# Mutating a nanobody against a Streptomyces protein

The target is a peptidase C-terminal archaeal/bacterial domain-containing protein from an unclassified Streptomyces.

Target sequence: MALVGTGRVWPGRSDYYDVVLRAYVTYSIYVLPERSSVDFDVRVYDENDNLVAWDLAPDSDAACTVTPRWTGNFRIFVDSARGVGNYTISIQP

Starting nanobody, numbered sequentially along the chain: QVQLQESGGGLVQAGGSLRLSCAASGTTSNIEATGWYRQAPGKEREFVATIIRGGGTQYADSVKGRFTISRDNAKNTVYLQMNSLKPEDTAVYYCAVRLFGGRDSTEYYLYWGQGTQVTVSS

Modelled complex:
Amino acid sequence: MALVGTGRVWPGRSDYYDVVLRAYVTYSIYVLPERSSVDFDVRVYDENDNLVAWDLAPDSDAACTVTPRWTGNFRIFVDSARGVGNYTISIQP
Amino acid sequence: QVQLQESGGGLVQAGGSLRLSCAASGTTSNIEATGWYRQAPGKEREFVATIIRGGGTQYADSVKGRFTISRDNAKNTVYLQMNSLKPEDTAVYYCAVRLFGGRDSTEYYLYWGQGTQVTVSS
Repeated sequence: MALVGTGRVWPGRSDYYDVVLRAYVTYSIYVLPERSSVDFDVRVYDENDNLVAWDLAPDSDAACTVTPRWTGNFRIFVDSARGVGNYTISIQP
Repeated sequence: QVQLQESGGGLVQAGGSLRLSCAASGTTSNIEATGWYRQAPGKEREFVATIIRGGGTQYADSVKGRFTISRDNAKNTVYLQMNSLKPEDTAVYYCAVRLFGGRDSTEYYLYWGQGTQVTVSS
């Protein structure tokens, strides 16, 4: 899996990434902060504003999986529940 | 703006049950997730449970099988049913809401309640 992006988030300000995901493929999405002292979340929306995957637990790394029911555009958000920092985001496969 | 009002805390014997309530008021239509957190004296605040708009839930391992989070949309209230309580569950319990603007907004808001004390005696 290729790296999807990098960014920087803080409480009150999120990043997002638009990706095309294929139907019936299970994707793993990983958000890896530069340091463990932050608490970043991940959220995934389909084209119809439905929240279809998420990780809101308070550890510093965030990960979730999504298996789309159709091939289409999905929006992945990276949020900060606590702290300011840089991160990398990747998706597999 | 969202205001949260927690209730239902108190003193209970080990093995007992309590139900906490978190009533939200104000601009509640954008609440995407409501969670419960707890903080024991001398410890960091820890995650307990969350429920998202669509009904999905997430629990800390330490409470799985004992606590159930649920939501009454008509009352804008989220509940935490706590069963089989143990002395280590003693803490101030806080509810918190996350407001996302859906897929079209990068704004992210986190609002906290004032907390309610839960004390489990042995």

All structures and binding effects here are predicted by computation, not measured in a laboratory.

## D104→S

What happens when the binder's CDR3 gives up a negative charge through D104→S?

Predicted affinity is about the same. Aspartate and serine both only graze target R75, which suggests that the charge contributes little in this setting. The starting design remains the parent sequence, the best so far and the base for the next candidate.

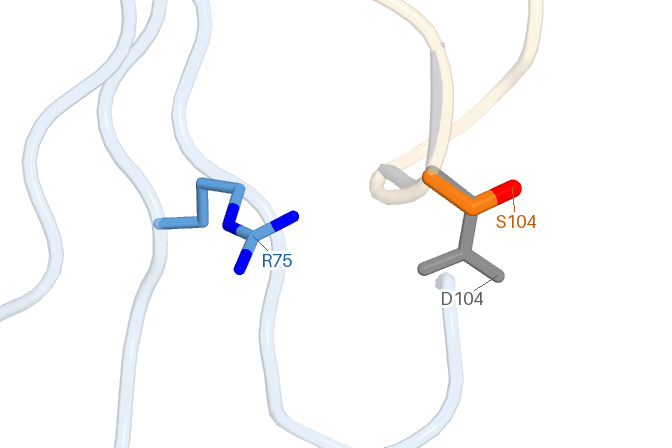
D104→S beside target R75, with the old side chain in gray, the new one in orange and target residues in blue. These views use one predicted model apiece and draw its polar contacts as dashes; some don't hold up in repeat predictions, and the text doesn't count them.

## T57→M, F100→E and G102→V

How does the binder fare with T57→M in CDR2 plus F100→E and G102→V in CDR3?

This candidate has far lower predicted affinity and is dropped. In the parent sequence, F100 rests against target R43, while T57 skims target W54 and G102 lies near target R43, Y45, D49 and F77. The candidate cannot be placed reliably on the target, and the mutations' separate effects are unresolved.

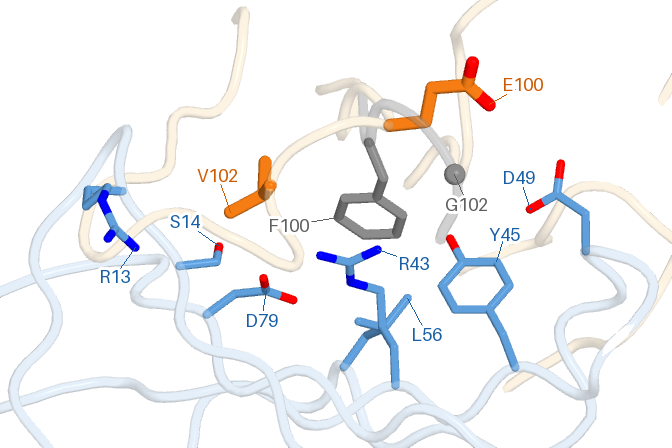
F100→E and G102→V overlaid on the parent pose, near target R43, Y45 and D49.

## E32→Y, T50→D and I52→Y

What follows from combining E32→Y in CDR1 with T50→D and I52→Y in CDR2?

Predicted affinity is lower, so the parent sequence stays. Binder E32 has no steady partner, T50 brushes target W54 and L56, and I52 sits against target L51 and W54. Extra charge or bulk may suit this hydrophobic patch poorly, but the new contacts are uncertain.

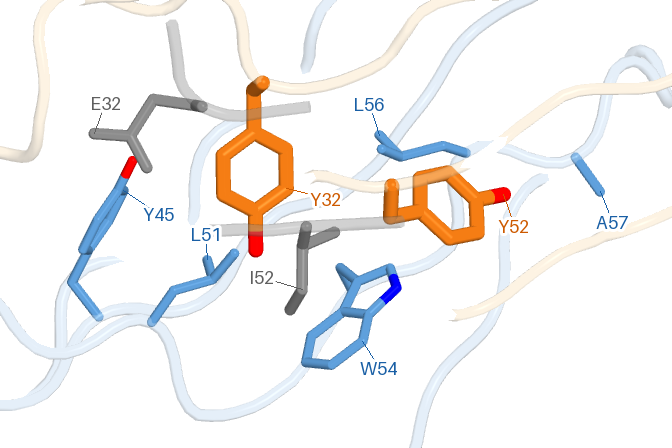
I52→Y and E32→Y with target Y45, L51 and W54.

## I52→V

Does trimming one carbon from the binder's CDR2, with I52→V, make a difference?

Predicted affinity is essentially unchanged. Isoleucine reaches target L51 and W54, whereas valine reaches only W54. A smaller hydrophobic side chain appears sufficient here, but it offers no advantage and is not adopted.

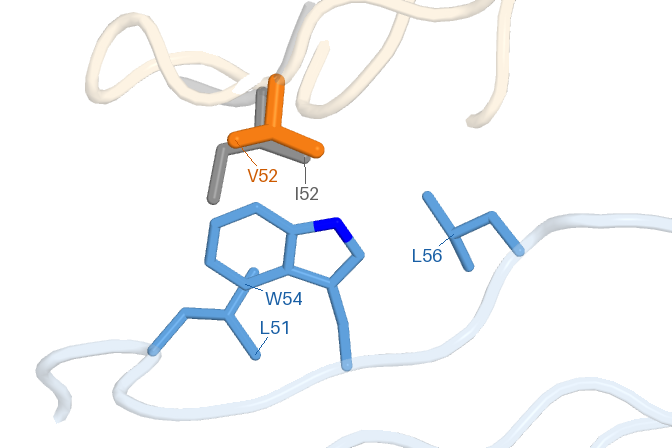
I52→V beside target L51, W54 and L56.

## Y108→P

What does Y108→P do in the binder's CDR3?

It makes predicted affinity far lower and is discarded. Y108 hydrogen-bonds to target D41, pairs backbone to backbone with G12, and lies against D79, S80 and A81. No dependable binding arrangement emerges with proline, plausibly because it lacks tyrosine's aromatic ring, hydroxyl and backbone NH.

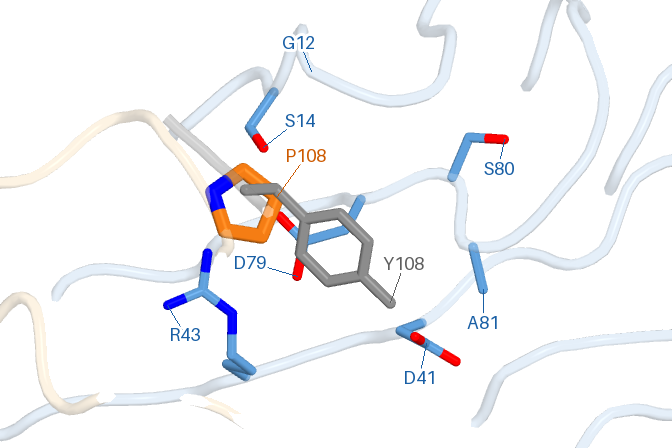
Y108→P among target G12, D41, D79, S80 and A81.

## G102→P, D104→G and E107→D

How do the CDR3 mutations G102→P, D104→G and E107→D act together?

Predicted affinity ends up far lower, and none is kept. The original residues meet the target only lightly: G102 around target Y45, D104 at R75 and E107 at G12. Those contacts do not explain the loss, and the candidate's placement is uncertain. Adding a rigid proline and relocating a glycine may reshape the loop.

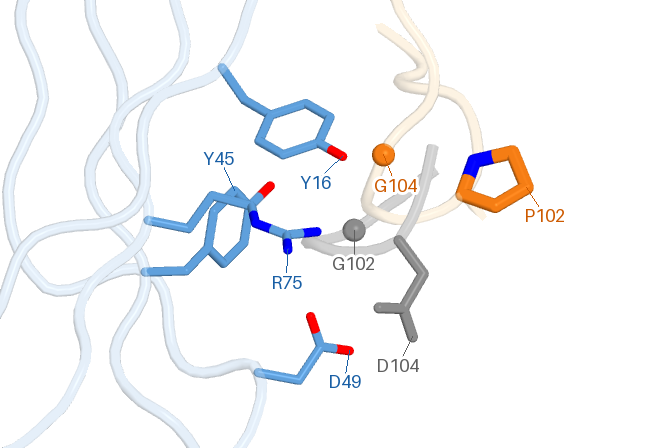
G102→P and D104→G overlaid on the parent pose, near target Y45, D49 and R75.

## F100→Y, G102→I and R103→W

What if CDR3 takes on F100→Y, G102→I and R103→W?

The result is a far lower predicted affinity, leaving the parent sequence in place. Binder R103 lies along target Y45, E47, D49 and R75 and hydrogen-bonds to the backbone of D46. Tryptophan may be unable to replace it, but the ring beside target R43 and the small glycine change too. With no trustworthy model of the complex, the cause stays open.

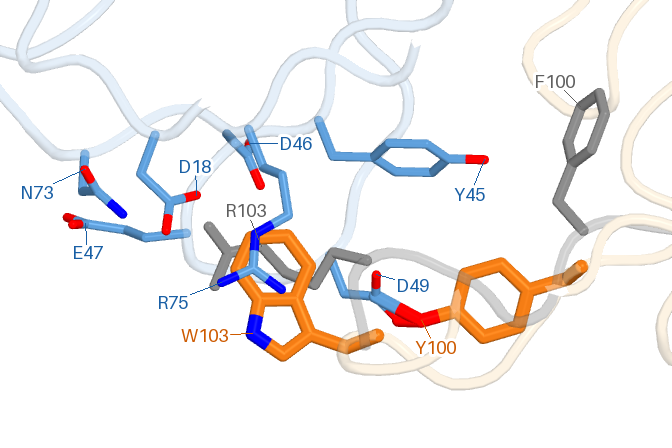
R103→W and F100→Y with target Y45, D46, E47, D49 and R75.

## F100→E

What is the effect of the CDR3 mutation F100→E by itself?

Predicted affinity is far lower, and the mutation is rejected. Phenylalanine lies against target R43. Glutamate might seem a natural partner for that arginine, yet no reliable complex is predicted. Nearby acidic target residues, such as D49 and D79, may disfavor another negative charge.

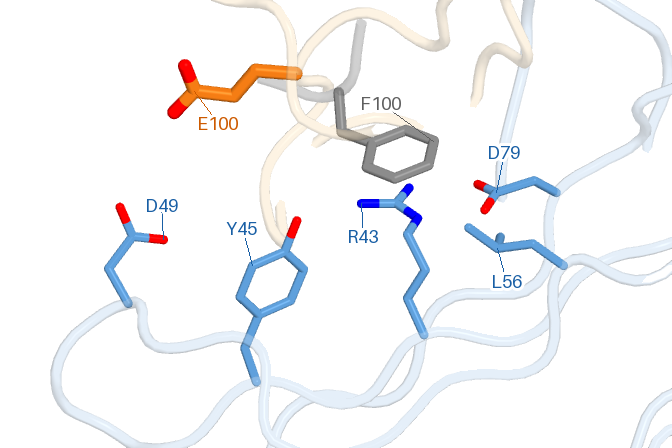
F100→E overlaid on the parent pose, near target R43, D49 and D79.

## F100→Y

And how does F100→Y fare alone at the same binder position?

With tyrosine, predicted affinity is lower, so phenylalanine stays. The mutation adds only a hydroxyl to the ring that meets target R43, but the binder's placement becomes uncertain. One inference is that this site has little room for a longer side chain.

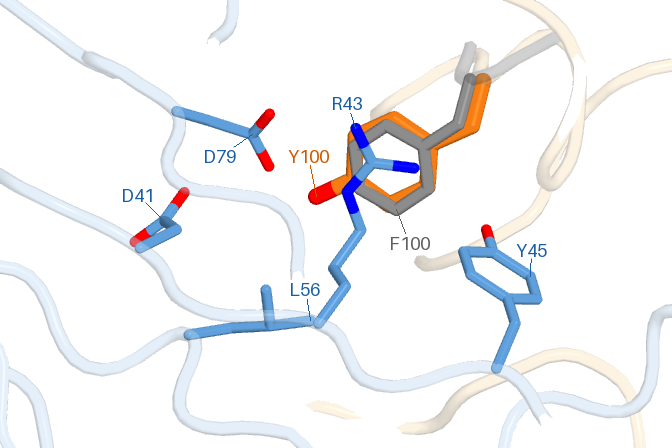
F100→Y among target D41, R43, Y45 and L56.

## Q58→G, G102→Q and R103→W

What comes of Q58→G in CDR2 alongside G102→Q and R103→W in CDR3?

Far lower predicted affinity rules this candidate out. Glycine removes the binder side chain that lies on target W54 and hydrogen-bonds to D55 and the L56 backbone. Meanwhile, the CDR3 stretch facing target Y45 and D49 grows bulkier. Any of these changes could matter, and the new contacts cannot be assigned.

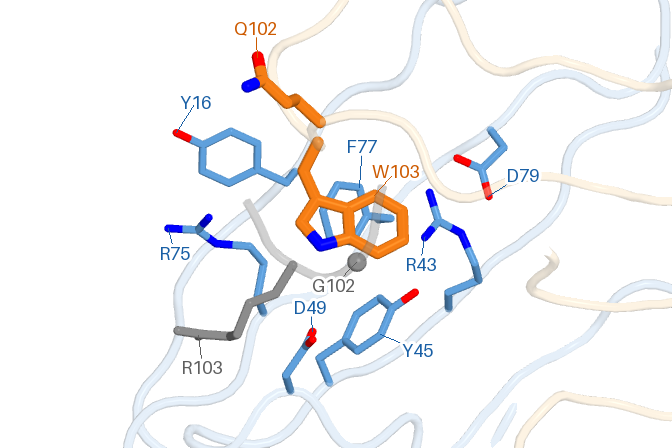
R103→W and G102→Q overlaid on the parent pose, near target Y45, D49 and R75.

## Q58→L

How does the binder respond to a hydrophobic replacement in CDR2, Q58→L?

Its predicted affinity is lower, and glutamine is retained. Leucine could in principle cover target W54, but its side chain cannot make glutamine's hydrogen bonds to target D55 and the L56 backbone. A polar group may therefore be useful here, although the candidate's geometry is too uncertain to confirm that.

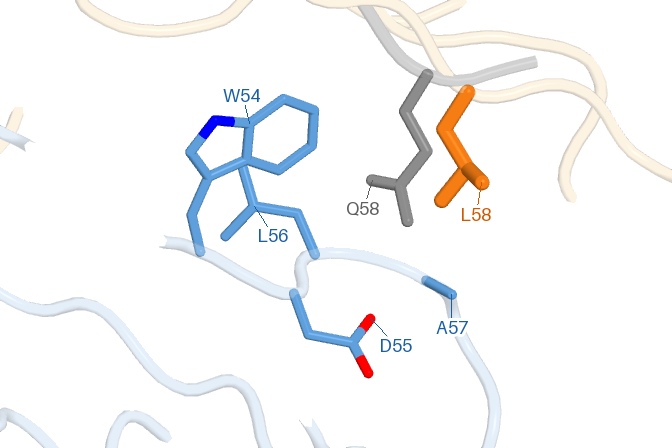
Q58→L beside target W54, D55 and L56.

## T106→G

What happens when T106→G removes a side chain from CDR3?

Predicted affinity is higher, and this candidate becomes the parent sequence. Threonine touches target S14 and Y16 and shares a backbone hydrogen bond with S14. The glycine backbone bonds to target R43 instead. Elsewhere, binder F100 gains contact with target L51, and binder Y108 with target R43. Glycine's flexibility may let the loop settle more comfortably than branched threonine allows.

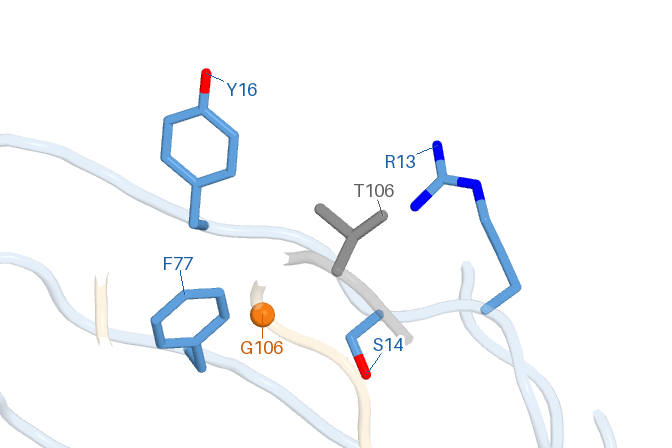
T106→G near target R13, S14 and Y16.

## N30→G, F100→T and L110→V

Where does N30→G in CDR1, joined by F100→T and L110→V in CDR3, leave the binder?

The combination has higher predicted affinity, and all three mutations enter the parent sequence. Position 30 has no steady contact before or after, and valine keeps leucine's contact with target A81. The compact T100 still meets target R43 but gives up phenylalanine's reach to L51 and L56.

The surrounding interface also shifts. Binder E32 now touches and hydrogen-bonds to target Y45, and binder I52 gains contact with target L51. In exchange, binder framework residue F47 leaves target P58, and binder Q58 loses its hydrogen bonds to target D55 and L56. This rearrangement may underlie the gain, but no single mutation can be credited.

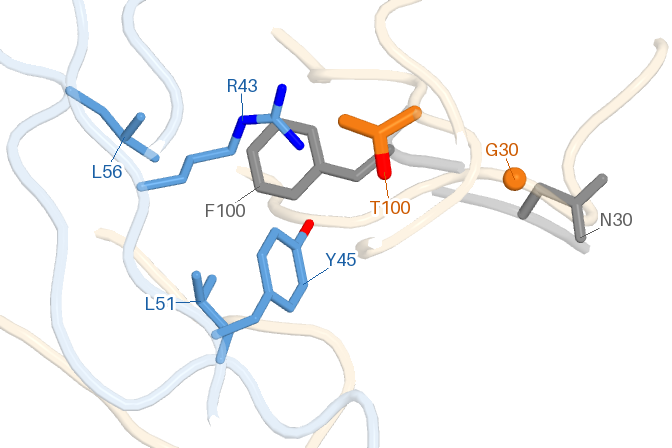
F100→T and N30→G with target R43, Y45, L51 and L56.

## G102→Q

What does adding a side chain in CDR3 through G102→Q do on its own?

Predicted affinity is far lower than for the parent sequence, which is kept. Glycine makes only glancing contact with target R43, Y45, D49 and F77, and the glutamine candidate finds no convincing fit. The loop may need glycine's small size or unusual backbone angles, so light contact need not mean spare room.

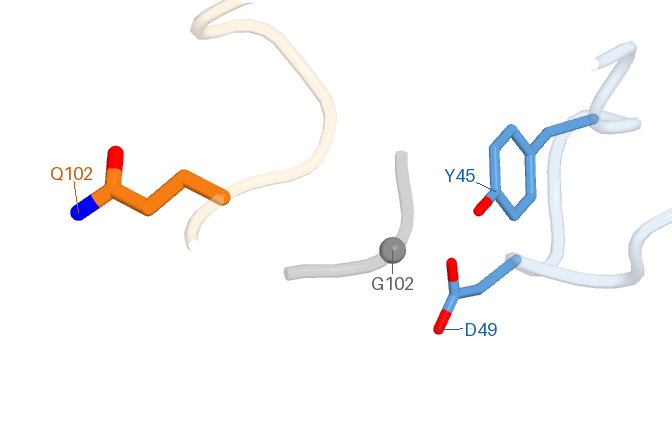
G102→Q overlaid on the parent pose, beside target Y45 and D49.

## R98→K

What results from exchanging one positive CDR3 residue for another, R98→K?

The exchange gives far lower predicted affinity and is not carried forward. Like arginine, lysine forms a salt bridge with target D41, lies against L56 and hydrogen-bonds to its backbone. Binder T100 even gains a hydrogen bond to target Y45, and binder Y108 a contact with target A81. The contacts do not explain this loss, though the geometry of arginine's broad, flat charged group may matter.

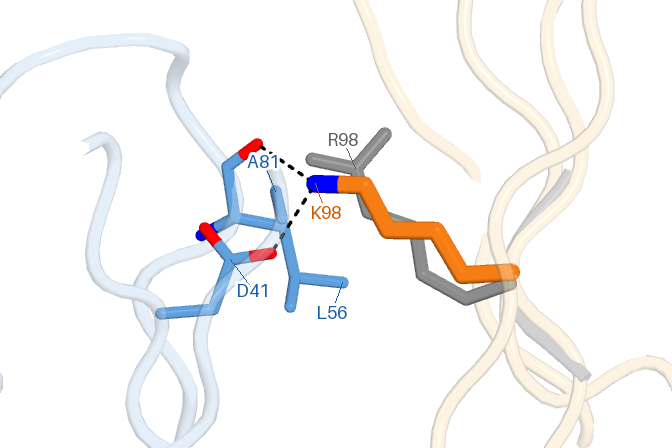
R98→K with target D41, L56 and A81.

## Y108→D

How does an acidic residue fare in CDR3 with Y108→D?

Here predicted affinity is far lower, so tyrosine stays. In the parent sequence it nestles among target D41, R43, D79 and S80, hydrogen-bonding to D41 and the G12 backbone. The aspartate candidate has no well-defined placement. Loss of the ring and repulsion from target D41 and D79 are both plausible causes.

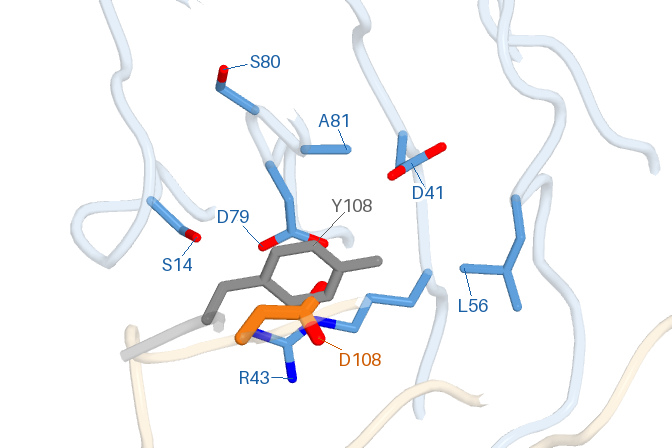
Y108→D among target D41, R43, D79 and S80.

## R103→S

What changes when R103→S shortens a long CDR3 side chain?

The candidate's predicted affinity is lower, and it is set aside. Serine preserves the binder's backbone hydrogen bonds to target D49 and R75, still touches Y45 and D49, and adds a hydrogen bond to D49. However, it loses the bond to the target's D46 backbone and the packing against E47 and R75. Arginine's reach seems to outweigh any cost of lying near positively charged target R75.

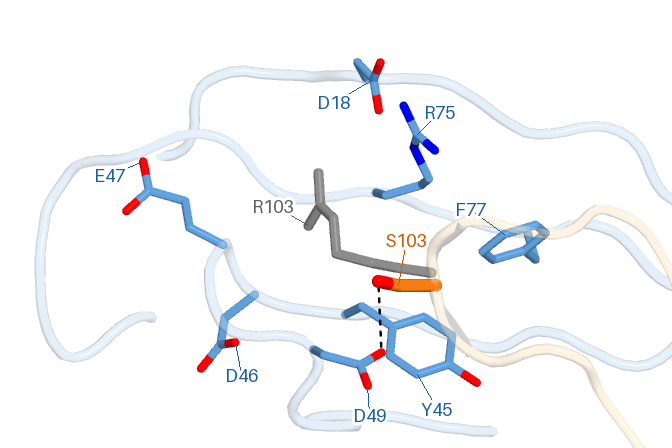
R103→S with target Y45, D46, E47, D49 and R75.

## G106→L

What happens when CDR3 position 106 changes again, through G106→L?

Leucine brings higher predicted affinity and joins the parent sequence. By this stage, the G106 backbone hydrogen-bonds to target S14. Leucine keeps the backbone-to-backbone bond and adds side-chain contact with target R13 and Y16, while binder D104 gains a salt bridge to target R75.

Leucine probably suits the tyrosine ring and the nonpolar stem of R13. Since both glycine and leucine bring gains here, threonine's drawback may be its shape or polarity more than its size.

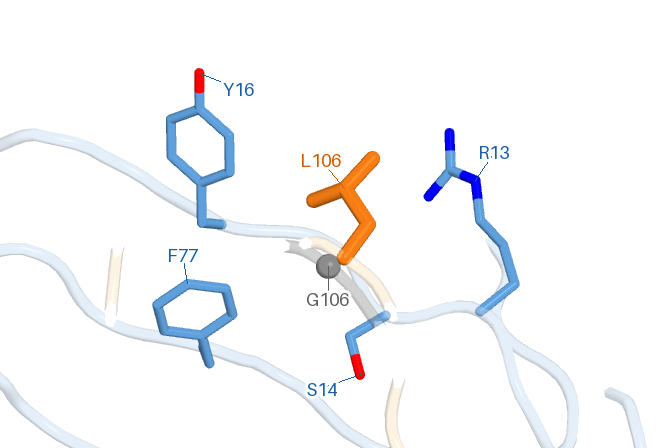
G106→L beside target R13, S14 and Y16.

## E32→D, R98→K and Y108→R

What is the joint effect of E32→D in CDR1 with R98→K and Y108→R in CDR3?

Together they make predicted affinity far lower, and the parent sequence stands. Binder E32 hydrogen-bonds to target Y45, while binder R98 and Y108 both engage target D41. The candidate cannot be positioned with confidence. R98→K causes a large loss alone in an earlier parent sequence and may suffice here, leaving the other mutations' effects unknown.

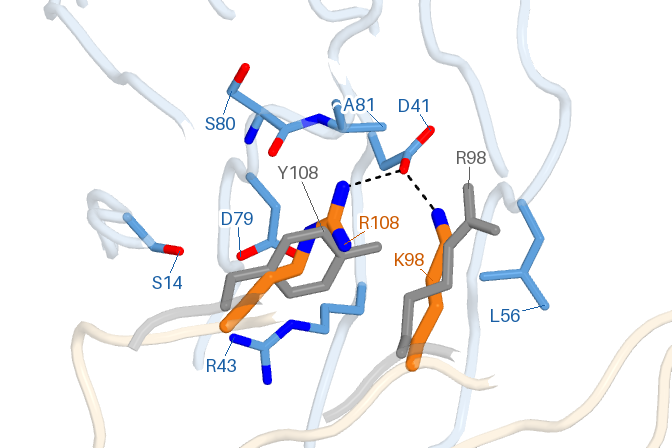
Y108→R and R98→K near target D41, R43, L56 and D79.

## The final design

The best design carries N30→G, F100→T, T106→L (by way of glycine) and L110→V. Its predicted affinity is far higher than the starting nanobody's, and its interface is modelled with confidence.

Final sequence: QVQLQESGGGLVQAGGSLRLSCAASGTTSGIEATGWYRQAPGKEREFVATIIRGGGTQYADSVKGRFTISRDNAKNTVYLQMNSLKPEDTAVYYCAVRLTGGRDSLEYYVYWGQGTQVTVSS

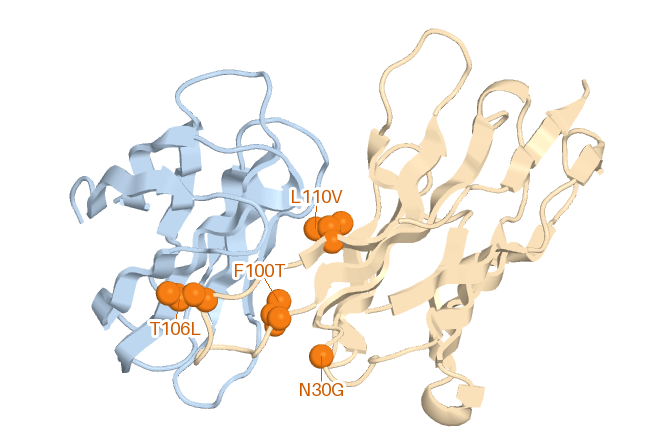
The whole final complex, with the target in pale blue, the binder in pale orange and side chains that differ from the start as orange spheres.

## What this target wants from a binder

The predictions favor an interface carried mainly by CDR3. Arginine at binder position 98 and tyrosine at 108 converge on target D41, while arginine at 103 extends along target Y45, E47, D49 and R75. Glycine is preferred at 102, and leucine at 106 covers target R13 and Y16. A compact, neutral threonine at 100 fits beside target R43, although its support comes only from a combination of mutations.

Outside CDR3, the models favor isoleucine or valine at binder position 52 and glutamine at 58, both against target W54. In the final model, binder E32 also hydrogen-bonds to target Y45, binder R53 forms a salt bridge with target D49, and binder framework residues Y37 and F47 meet the target loop from L56 to P58.

The predictions argue against acidic residues at binder positions 100 and 108, tyrosine at 100, proline at 108, added bulk at 102, serine at 103 and leucine at 58. They also disfavor lysine at 98, even though it preserves arginine's charge and contacts.